# A minibinder against a Bacteroidota PIN domain protein

The starting design was a helical minibinder of 92 residues, modelled against a PIN domain-containing protein from Bacteroidota.

Starting design: SSSKAERAKLRAEAFERLEEVDEDSDDRAIIISAFELLFFFKDDREGLKKLLEVFQDLVIEFDDEDSPDSSKFKSFLKLGIEFLKLILAELE

Target: MKDREIKVIFDTNVWISFLIGKSLSKLKHLISNGVVKIVTTDQLLLEIKKVSQREKLKKYFPPDSVNDLIDLLESIAVKVEISPTHFVSRDPKDNFLLDLIDYAKADFLVTGDKDLLELNPFKTAQIVTPSTFASVLERY

Modelled complex:
Amino acid sequence: MKDREIKVIFDTNVWISFLIGKSLSKLKHLISNGVVKIVTTDQLLLEIKKVSQREKLKKYFPPDSVNDLIDLLESIAVKVEISPTHFVSRDPKDNFLLDLIDYAKADFLVTGDKDLLELNPFKTAQIVTPSTFASVLERY
Amino acid sequence: SSSKAERAKLRAEAFERLEEVDEDSDDRAIIISAFELLFFFKDDREGLKKLLEVFQDLVIEFDDEDSPDSSKFKSFLKLGIEFLKLILAELE
């Protein structure tokens, strides 16, 4: 058993995926047991709100669920202030996630973005798919 | 029983199709990630029903199968539907 919790960043799309399944209860349990610590930043919270407003996606979850997620993250996540220092990804919008890894010393960035996945590992973090991260959690 | 082996086979086939999909759409990426997160809601009957509904809706939206990427994504969705139906049947 590890001495410390796993610091995890989920990218915007992965958070929206959690909303579709209403699947936050297991994640909340892992947080309350000290297994996982969520790391985020204001930019990520804004992106969650922005992406969730797309007309194609809105029909898959109640509007209140986005606000509930934001409130949860404000209450339980480590919110880190970052400055642009990394320009490794070909998509400039993704560079803030690399900055967040570095500033927070995150253990994982969970993403489906192939541009980010090809940078694995980055600093302190493994950059993994949601299915790979789920496999990591089965050990706990 | 054979249901556990059948679930493993369907899951493996769906992930195989998933790795063949080359996509640059956030909407598809979100659906793919929702399938990958099944660990988090495989015991949540309402969450599984919602995901099944989403997959079924998306299969219907793909009337045009001319693109290889659309065909591969539709194949992934079809396998995912069978997997979700199997899990839901076991929860009843």
């Amino acid at each position: 058993m590890k001495d410390r919790e796993i610091k995890v960043i989920f990218d915007t799309n992965v958070w929206i995926s959690f909303l579709i399944g209403k699947s936050l209860s297991k994640l909340k349990h892992l947080i309350s047991n000290g297994v996982v610590k969520i790391v985020t930043t204001d930019q990520l919270l804004l992106e969650i709100k922005k992406v969730s407003q797309r007309e194609k996606l809105k029909k898959y979850f109640p509007p209140d669920s986005v606000n509930d997620l934001i409130d949860l993250l404000e209450s339980i996540a480590v919110k880190v202030e970052i400055s642009p220092t990394h320009f490794v990804s070909r998509d400039p919008k993704d560079n803030f996630l690399l900055d967040l890894i570095d500033y927070a010393k995150a253990d994982f960035l969970v993403t489906g973005d192939k541009d980010l996945l090809e940078l694995n590992p980055f600093k302190t973090a493994q950059i993994v798919t949601p299915s790979t991260f789920a496999s990591v959690l089965e050990r706990y | 029983s054979s249901s556990k082996a059948e679930r493993a086979k369907l899951r493996a086939e769906a992930f195989e199709r998933l790795e063949e999909v080359d996509e640059d759409s956030d909407d598809r990426a979100i659906i793919i990630s929702a399938f990958e997160l099944l660990f988090f809601f495989k015991d949540d009957r309402e969450g599984l029903k919602k995901l099944l509904e989403v997959f079924q809706d998306l299969v219907i939206e793909f009337d045009d199968e001319d693109s290889p990427d659309s065909s591969k994504f539709k194949s992934f969705l079809k396998l995912g539907i069978e997997f979700l139906k199997l899990i839901l049947a076991e929860l009843e």

Binder helix 2 formed most of the interface. At one end, its Asp26 and Asp27 made salt bridges with target Arg54. Its Ile30, Ala34 and Leu37 followed the target helix bearing Asn13, Ser17 and Phe18, while its Glu36 and Phe40 met the helix bearing Pro130, Ser131 and Leu137. Binder helix 3 lay beside target Lys59 and Tyr60, and Phe15 reached from binder helix 1 to target Ser131.

All structures and binding changes here came from computed predictions of each variant's interface, not from measurement. Each mutant was built on the current lead, the best design up to that point.

## The middle of helix 2

Changing binder Leu37 to Ala was predicted to impair binding severely. The leucine had rested against target Ser17, Phe18 and Pro130, bridging two target helices. The mutant could not be placed reliably on the target, so its contacts are unknown, but a lone methyl group was probably too small to fill that space.

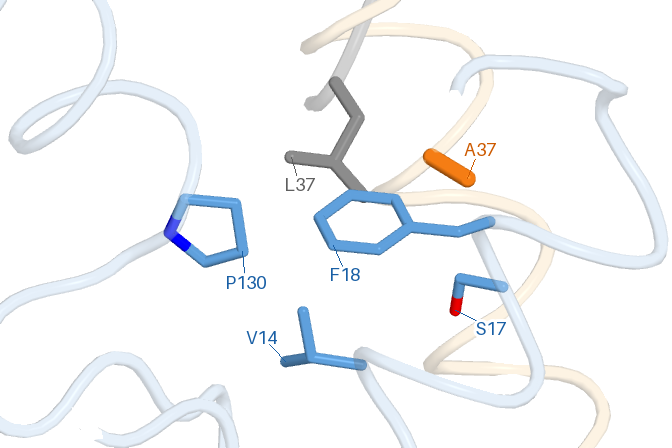
Binder Leu37 to Ala near target Val14, Ser17, Phe18 and Pro130, with the old side chain gray, the new one orange and the target's residues blue. Here and below, any dashes link polar atoms that lie close in one sampled model; only those that persist from model to model count as bonds in the text.

A mutant combining binder Leu37 to Ile, Phe40 to Tyr and Asp44 to Glu was expected to be a weaker binder. Ile37 kept the leucine's partners. Tyr40 stayed on target Leu137, adding Ala134 and a backbone hydrogen bond to Lys26, while loop residue 44 only grazed the target in either form. Binder Phe15 lost its contact with target Ser131, but the contacts did not single out a responsible replacement.

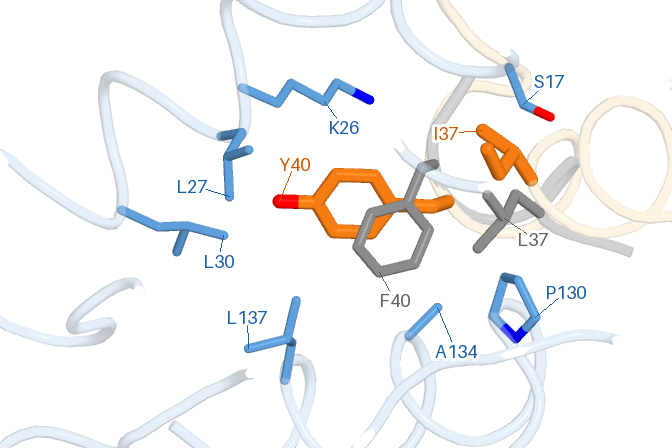
Binder Phe40 to Tyr and Leu37 to Ile near target Ser17, Lys26, Pro130, Ala134 and Leu137, with the old binder laid onto the new pose.

With binder Leu37 changed to Lys, the design was predicted to bind much more weakly. No dependable arrangement of the complex emerged. Lysine would bring a charge to where leucine had covered target Phe18 and Pro130, and burying a charge against such nonpolar groups is likely to be costly.

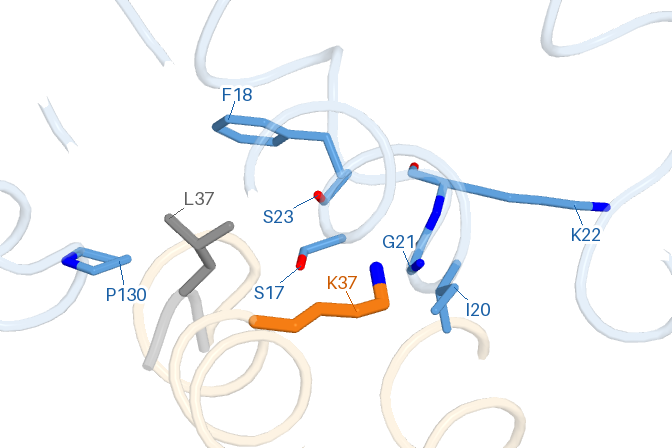
Binder Leu37 to Lys, laid onto the earlier design's pose, near target Ser17, Phe18, Ser23 and Pro130.

The neighboring replacement, binder Glu36 to Leu, was expected to give a far weaker binder. Glutamate had lain against target Pro130 and Ser131, whereas the mutant's position on the target was uncertain. The serine hydroxyl may call for a polar neighbor, which leucine cannot be. The starting design remained the current lead.

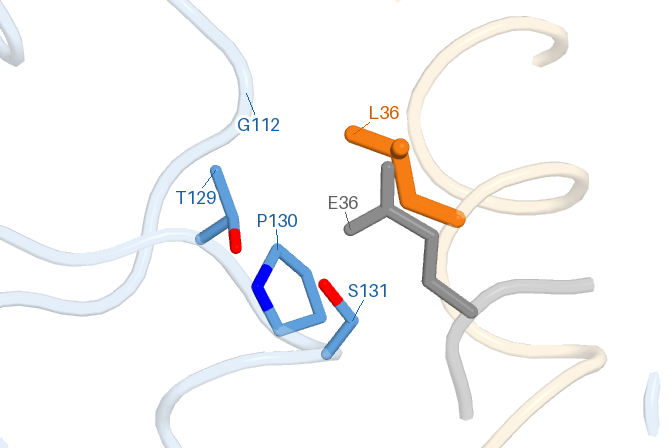
Binder Glu36 to Leu beside target Gly112, Thr129, Pro130 and Ser131.

## Helix 3 and the far end of helix 2

Together, binder Glu23 to Thr and Lys50 to Asn were predicted to improve binding. Loop position 23 had no lasting contact with the target before or after. On helix 3, Lys50 had simply leaned on target Tyr60, whereas Asn50 hydrogen bonded to the backbone of target Ile20 and Tyr60 and lay against Lys22. A short amide suits exposed backbone, making Asn50 the likelier contributor, although it was not tried alone. Both replacements entered the current lead.

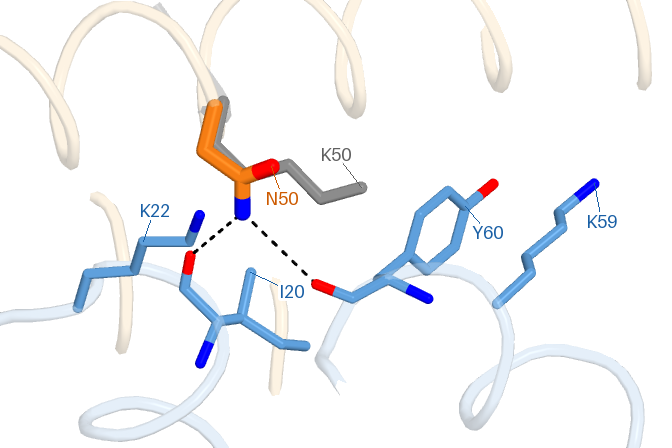
Binder Lys50 to Asn among target Ile20, Lys22, Lys59 and Tyr60.

The mutant carrying binder Phe40 to Trp and Asp57 to Glu was predicted to bind more weakly. In the current lead, Phe40 touched target Lys26, Leu30, Ala134, Leu137 and Glu138. The larger indole reached target Phe10, Phe18 and Phe133 but gave up Lys26 and Glu138. On helix 3, Glu57 traded contact with target Tyr60 for a salt bridge to Lys59. New aromatic contacts and a new charge pair were therefore not enough, perhaps because the bulky, rigid ring fitted awkwardly.

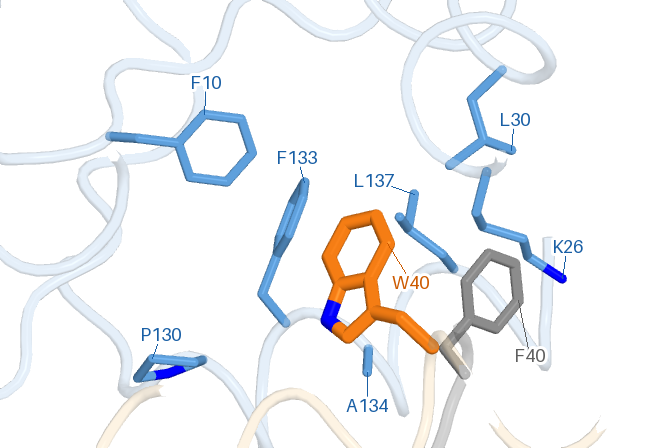
Binder Phe40 to Trp with target Phe10, Lys26, Leu30, Phe133, Ala134 and Leu137.

Pairing binder Phe15 to His with Asp57 to Tyr was predicted to impair binding. Tyr57 kept contact with target Tyr60 and hydrogen bonded to Lys59. The smaller, more polar His15, however, scarcely reached target Ser131, where phenylalanine had rested, and binder Glu36 lost the hydrogen bond it made to that serine in the current lead. Loosening around the serine may have outweighed the new contacts on helix 3.

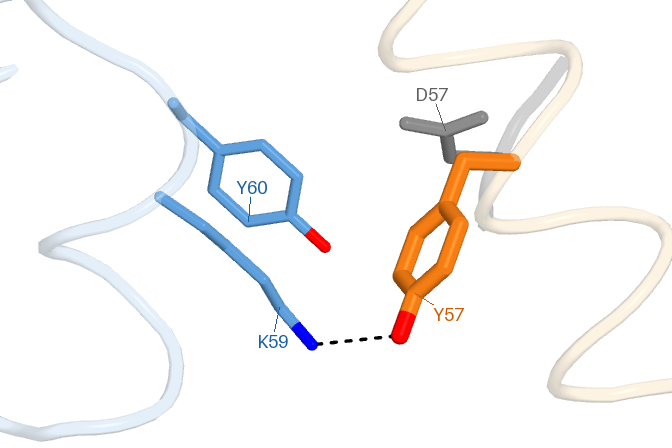
Binder Asp57 to Tyr next to target Lys59 and Tyr60.

## Helix 2 against target Ser17 and Leu137

Binder Val21 to Ile with Ala34 to Glu was expected to make a weaker binder. Loop residue 21 only brushed target Lys114 either way. Alanine had sat against target Ser17, and glutamate extended to Ile20 and hydrogen bonded to the backbone of Gly21. Salt bridges appeared elsewhere, but binder Asp26 and Glu36 lost their hydrogen bonds to target Asn13 and Ser131, respectively. This suggests that the binder shifted to accommodate the longer side chain.

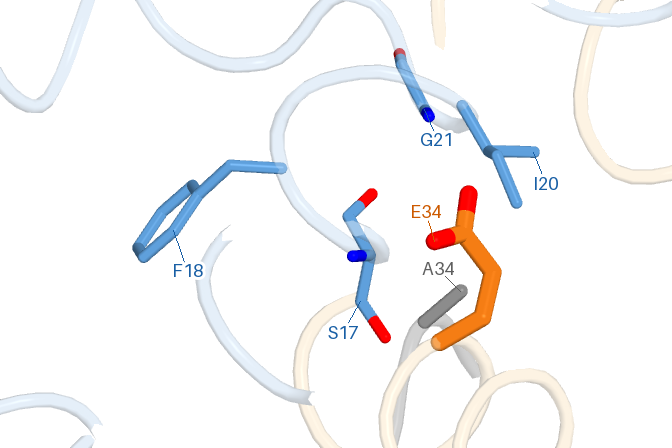
Binder Ala34 to Glu beside target Ser17, Phe18, Ile20 and Gly21.

With Phe40 changed to Met, the binder was predicted to bind more tightly. Methionine kept target Ala134 and Leu137 and added Phe133, while leaving Lys26, Leu30 and Glu138. Along helix 2, binder Ile30, Ile31 and Leu37 gained contacts with target Ser17, Leu57 and Val14, respectively, although binder Asn50 lost its bond to target Tyr60. A flexible, nonpolar side chain may have let the helix settle better than an aromatic ring did. Met40 was carried forward.

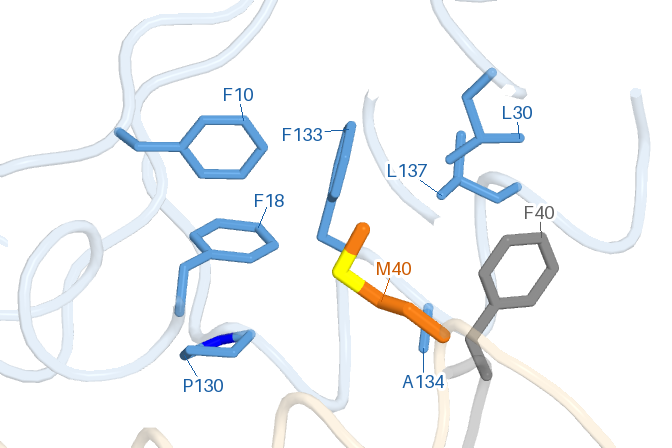
Binder Phe40 to Met among target Phe10, Phe18, Leu30, Phe133, Ala134 and Leu137.

On its own, binder Ala34 to Asn was predicted to impair binding greatly. Asn34 kept alanine's contact with target Ser17, added a backbone hydrogen bond to it and reached Ile20. Meanwhile binder Ile30 stopped packing against that serine, and binder Asp26 came away from target Asn13. As with glutamate, local gains came with losses along the helix, which points to a shortage of room at position 34.

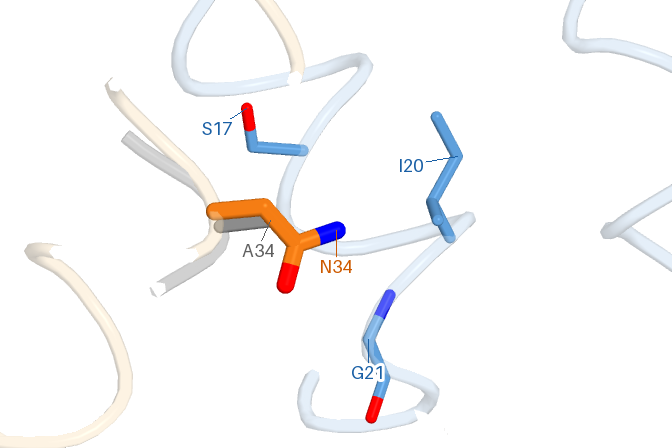
Binder Ala34 to Asn against target Ser17, Ile20 and Gly21.

## The helix 1 edge and the surface around target Phe18

Changing binder Glu19 to Gln left predicted binding about the same. This helix 1 residue had made a backbone hydrogen bond to target Lys114, which glutamine merely skimmed. Neither that bond nor the negative charge seemed to matter much at this edge, and the current lead kept Glu19.

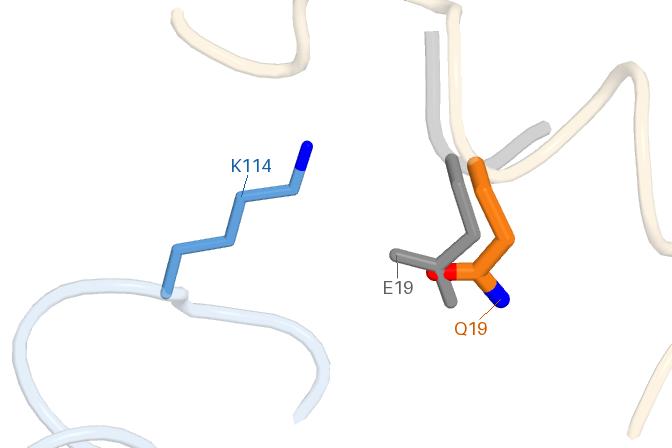
Binder Glu19 to Gln near target Lys114.

A mutant with binder Asp24 to Lys, Leu37 to Val and Glu46 to Asp was expected to bind about as well as the current lead. Position 24, in a loop, and position 46, on helix 3, held no persistent target contact in either form. Valine retained target Phe18 and Pro130 but fell short of Val14 and Ser17. None of these replacements was kept.

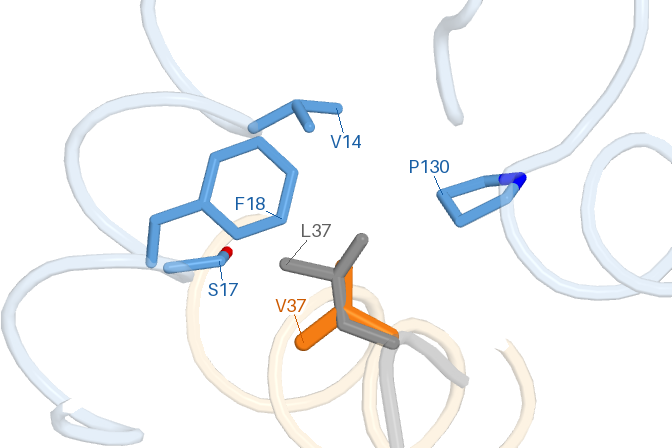
Binder Leu37 to Val in the combined mutant, with target Val14, Ser17, Phe18 and Pro130.

Binder Leu37 to Val alone was predicted to make little difference to binding. Valine again covered target Phe18 and Pro130. As in the combined mutant, binder Ala34 gained a backbone hydrogen bond to target Ser17 and binder Met40 reached target Phe10, possibly offsetting the lost contacts. Set beside alanine and lysine, this suggests that position 37 needed some nonpolar bulk more than leucine's exact shape. Leu37 stayed.

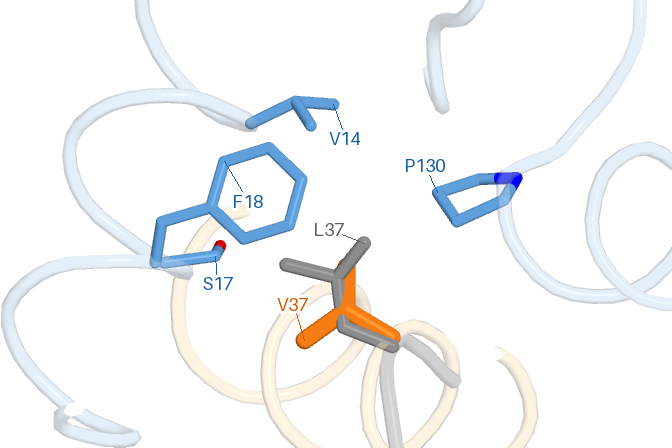
Binder Leu37 to Val as a single replacement, with target Val14, Ser17, Phe18 and Pro130.

Changing Phe41 to Tyr, in the binder loop after helix 2, was expected to yield a weaker binder. In the current lead, phenylalanine nestled among target Phe18, Ser23, Lys26, Leu27 and Leu30. Tyrosine kept only Ser23 and Lys26, the polar members of that group, and binder Ile31 and Leu37 lost target Leu57 and Val14, respectively. The added hydroxyl was probably hard to bury, drawing the ring away from the hydrophobic surface.

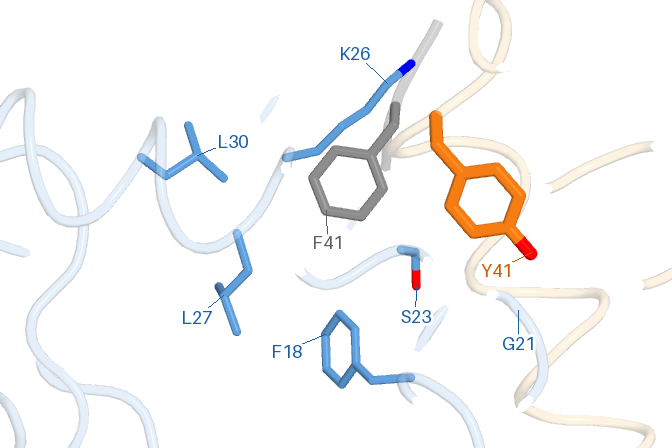
Binder Phe41 to Tyr among target Phe18, Ser23, Lys26, Leu27 and Leu30.

## The polar rim and the faces of helices 2 and 3

The combination of binder Asp26 to Glu, Gly47 to Asn and Lys74 to Val was expected to be a stronger binder. Glu26 preserved the salt bridge to target Arg54 but let go of Asn13. On helix 3, Gly47 had hardly met target Gly21, whereas Asn47 hydrogen bonded to the backbone of target Gly21 and Lys22. Nearby, binder Asp44 gained a salt bridge to target Lys26. Position 74, on helix 4, made no stable target contact with either residue. Another amide paired with backbone is a plausible explanation, though no mutant isolated it. All three replacements joined the current lead.

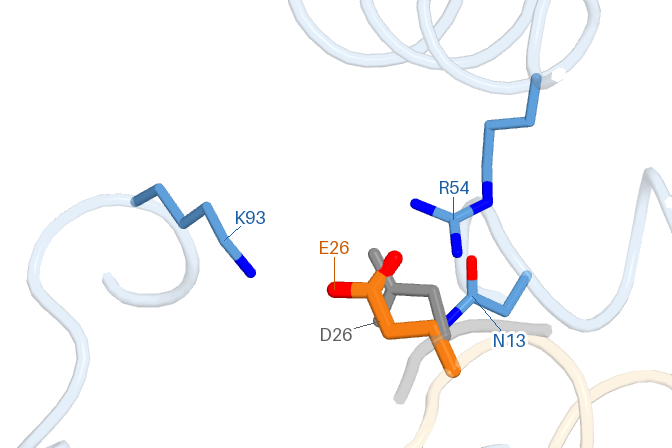
Binder Asp26 to Glu with target Asn13, Arg54 and Lys93.

Predicted binding was essentially unchanged by binder Glu53 to Ile. Although on helix 3, this position did not consistently engage the target with either side chain, which may be why removing its charge mattered so little. The replacement was not adopted.

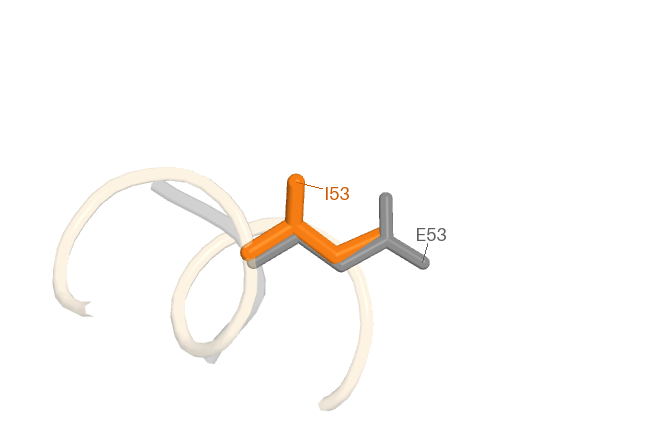
Binder Glu53 to Ile, with no target residue close enough to be drawn.

Made in the updated lead, binder Ala34 to Asn gave a mutant predicted to bind far more weakly. Compared with alanine, asparagine added hydrogen bonds to target Ser17 and contact with Ile20. Binder Ile30 again lost its packing against the serine, and binder Asp57 lost both a salt bridge to target Lys59 and a hydrogen bond to target Tyr60. The same outcome in two backgrounds strengthened the inference that asparagine disturbed a close fit between the helices.

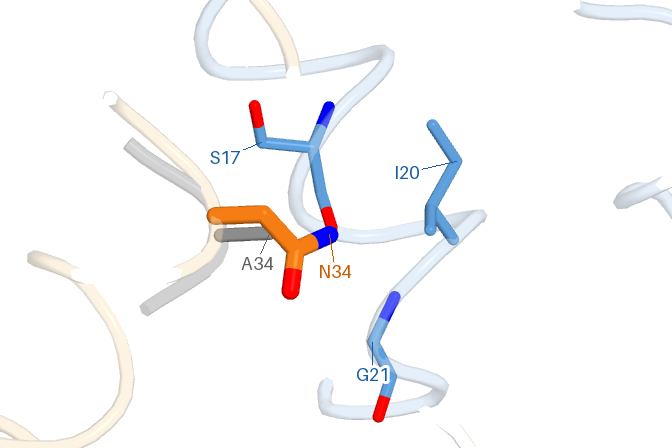
Binder Ala34 to Asn beside target Ser17, Ile20 and Gly21.

Binder Phe15 to Gln, Val54 to Ala and Leu88 to Ile were together predicted to impair binding sharply. Gln15 no longer held target Ser131, and binder Glu36 lost its hydrogen bond there, echoing the histidine mutant. On helix 3, valine had spanned target Ile20 and Tyr60, but alanine reached only the tyrosine. Position 88, on helix 4, had no regular target partner before or after. Binder Asp44 also lost its salt bridge, and binder Asn47 its hydrogen bond to target Gly21. Reduced packing at position 15, position 54 or both may have been responsible, and the current lead stood.

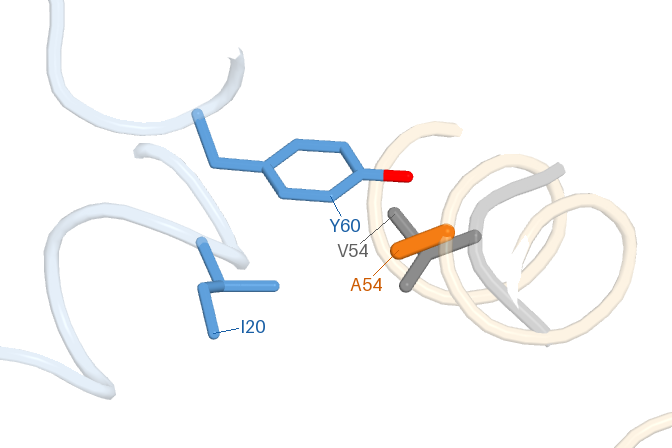
Binder Val54 to Ala next to target Ile20 and Tyr60.

## The interface as a whole

The best design carried Glu23 to Thr, Asp26 to Glu, Phe40 to Met, Gly47 to Asn, Lys50 to Asn and Lys74 to Val. It was predicted to bind much more tightly than the starting design, and its interface was modelled with confidence.

Final design: SSSKAERAKLRAEAFERLEEVDTDSEDRAIIISAFELLFMFKDDRENLKNLLEVFQDLVIEFDDEDSPDSSKFVSFLKLGIEFLKLILAELE

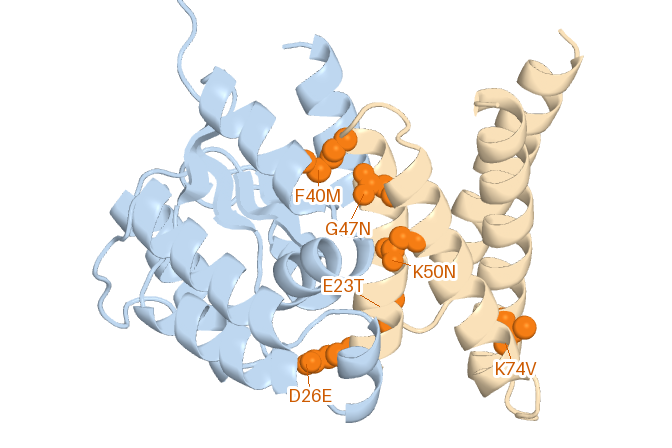
The whole final complex, with the target pale blue, the binder pale orange and the side chains that differ from the start shown as orange spheres.

The predictions favored a nonpolar core on binder helix 2 and the following loop. That meant leucine or valine at position 37 against target Phe18 and Pro130, flexible methionine at 40 against target Phe133, Ala134 and Leu137, and phenylalanine at 41 against target Phe18, Leu27 and Leu30. Small alanine was preferred at 34, opposite target Ser17, and polar glutamate at 36, beside target Ser131.

Around that core, the favored design had asparagines at 47 and 50 bonding to the target backbone from Ile20 to Lys22, acidic side chains facing target Lys26, Arg54 and Lys59, and nonpolar packing from binder Phe15 and Val54. Support for these features was less direct, coming from combined replacements or from contacts alone.

The predictions argued against alanine or lysine at binder position 37, leucine at 36, larger polar residues at 34, a ring hydroxyl at 41 and, less certainly, bigger aromatics at 40. Extra contacts at one residue often failed to improve predicted binding when established contacts elsewhere were lost.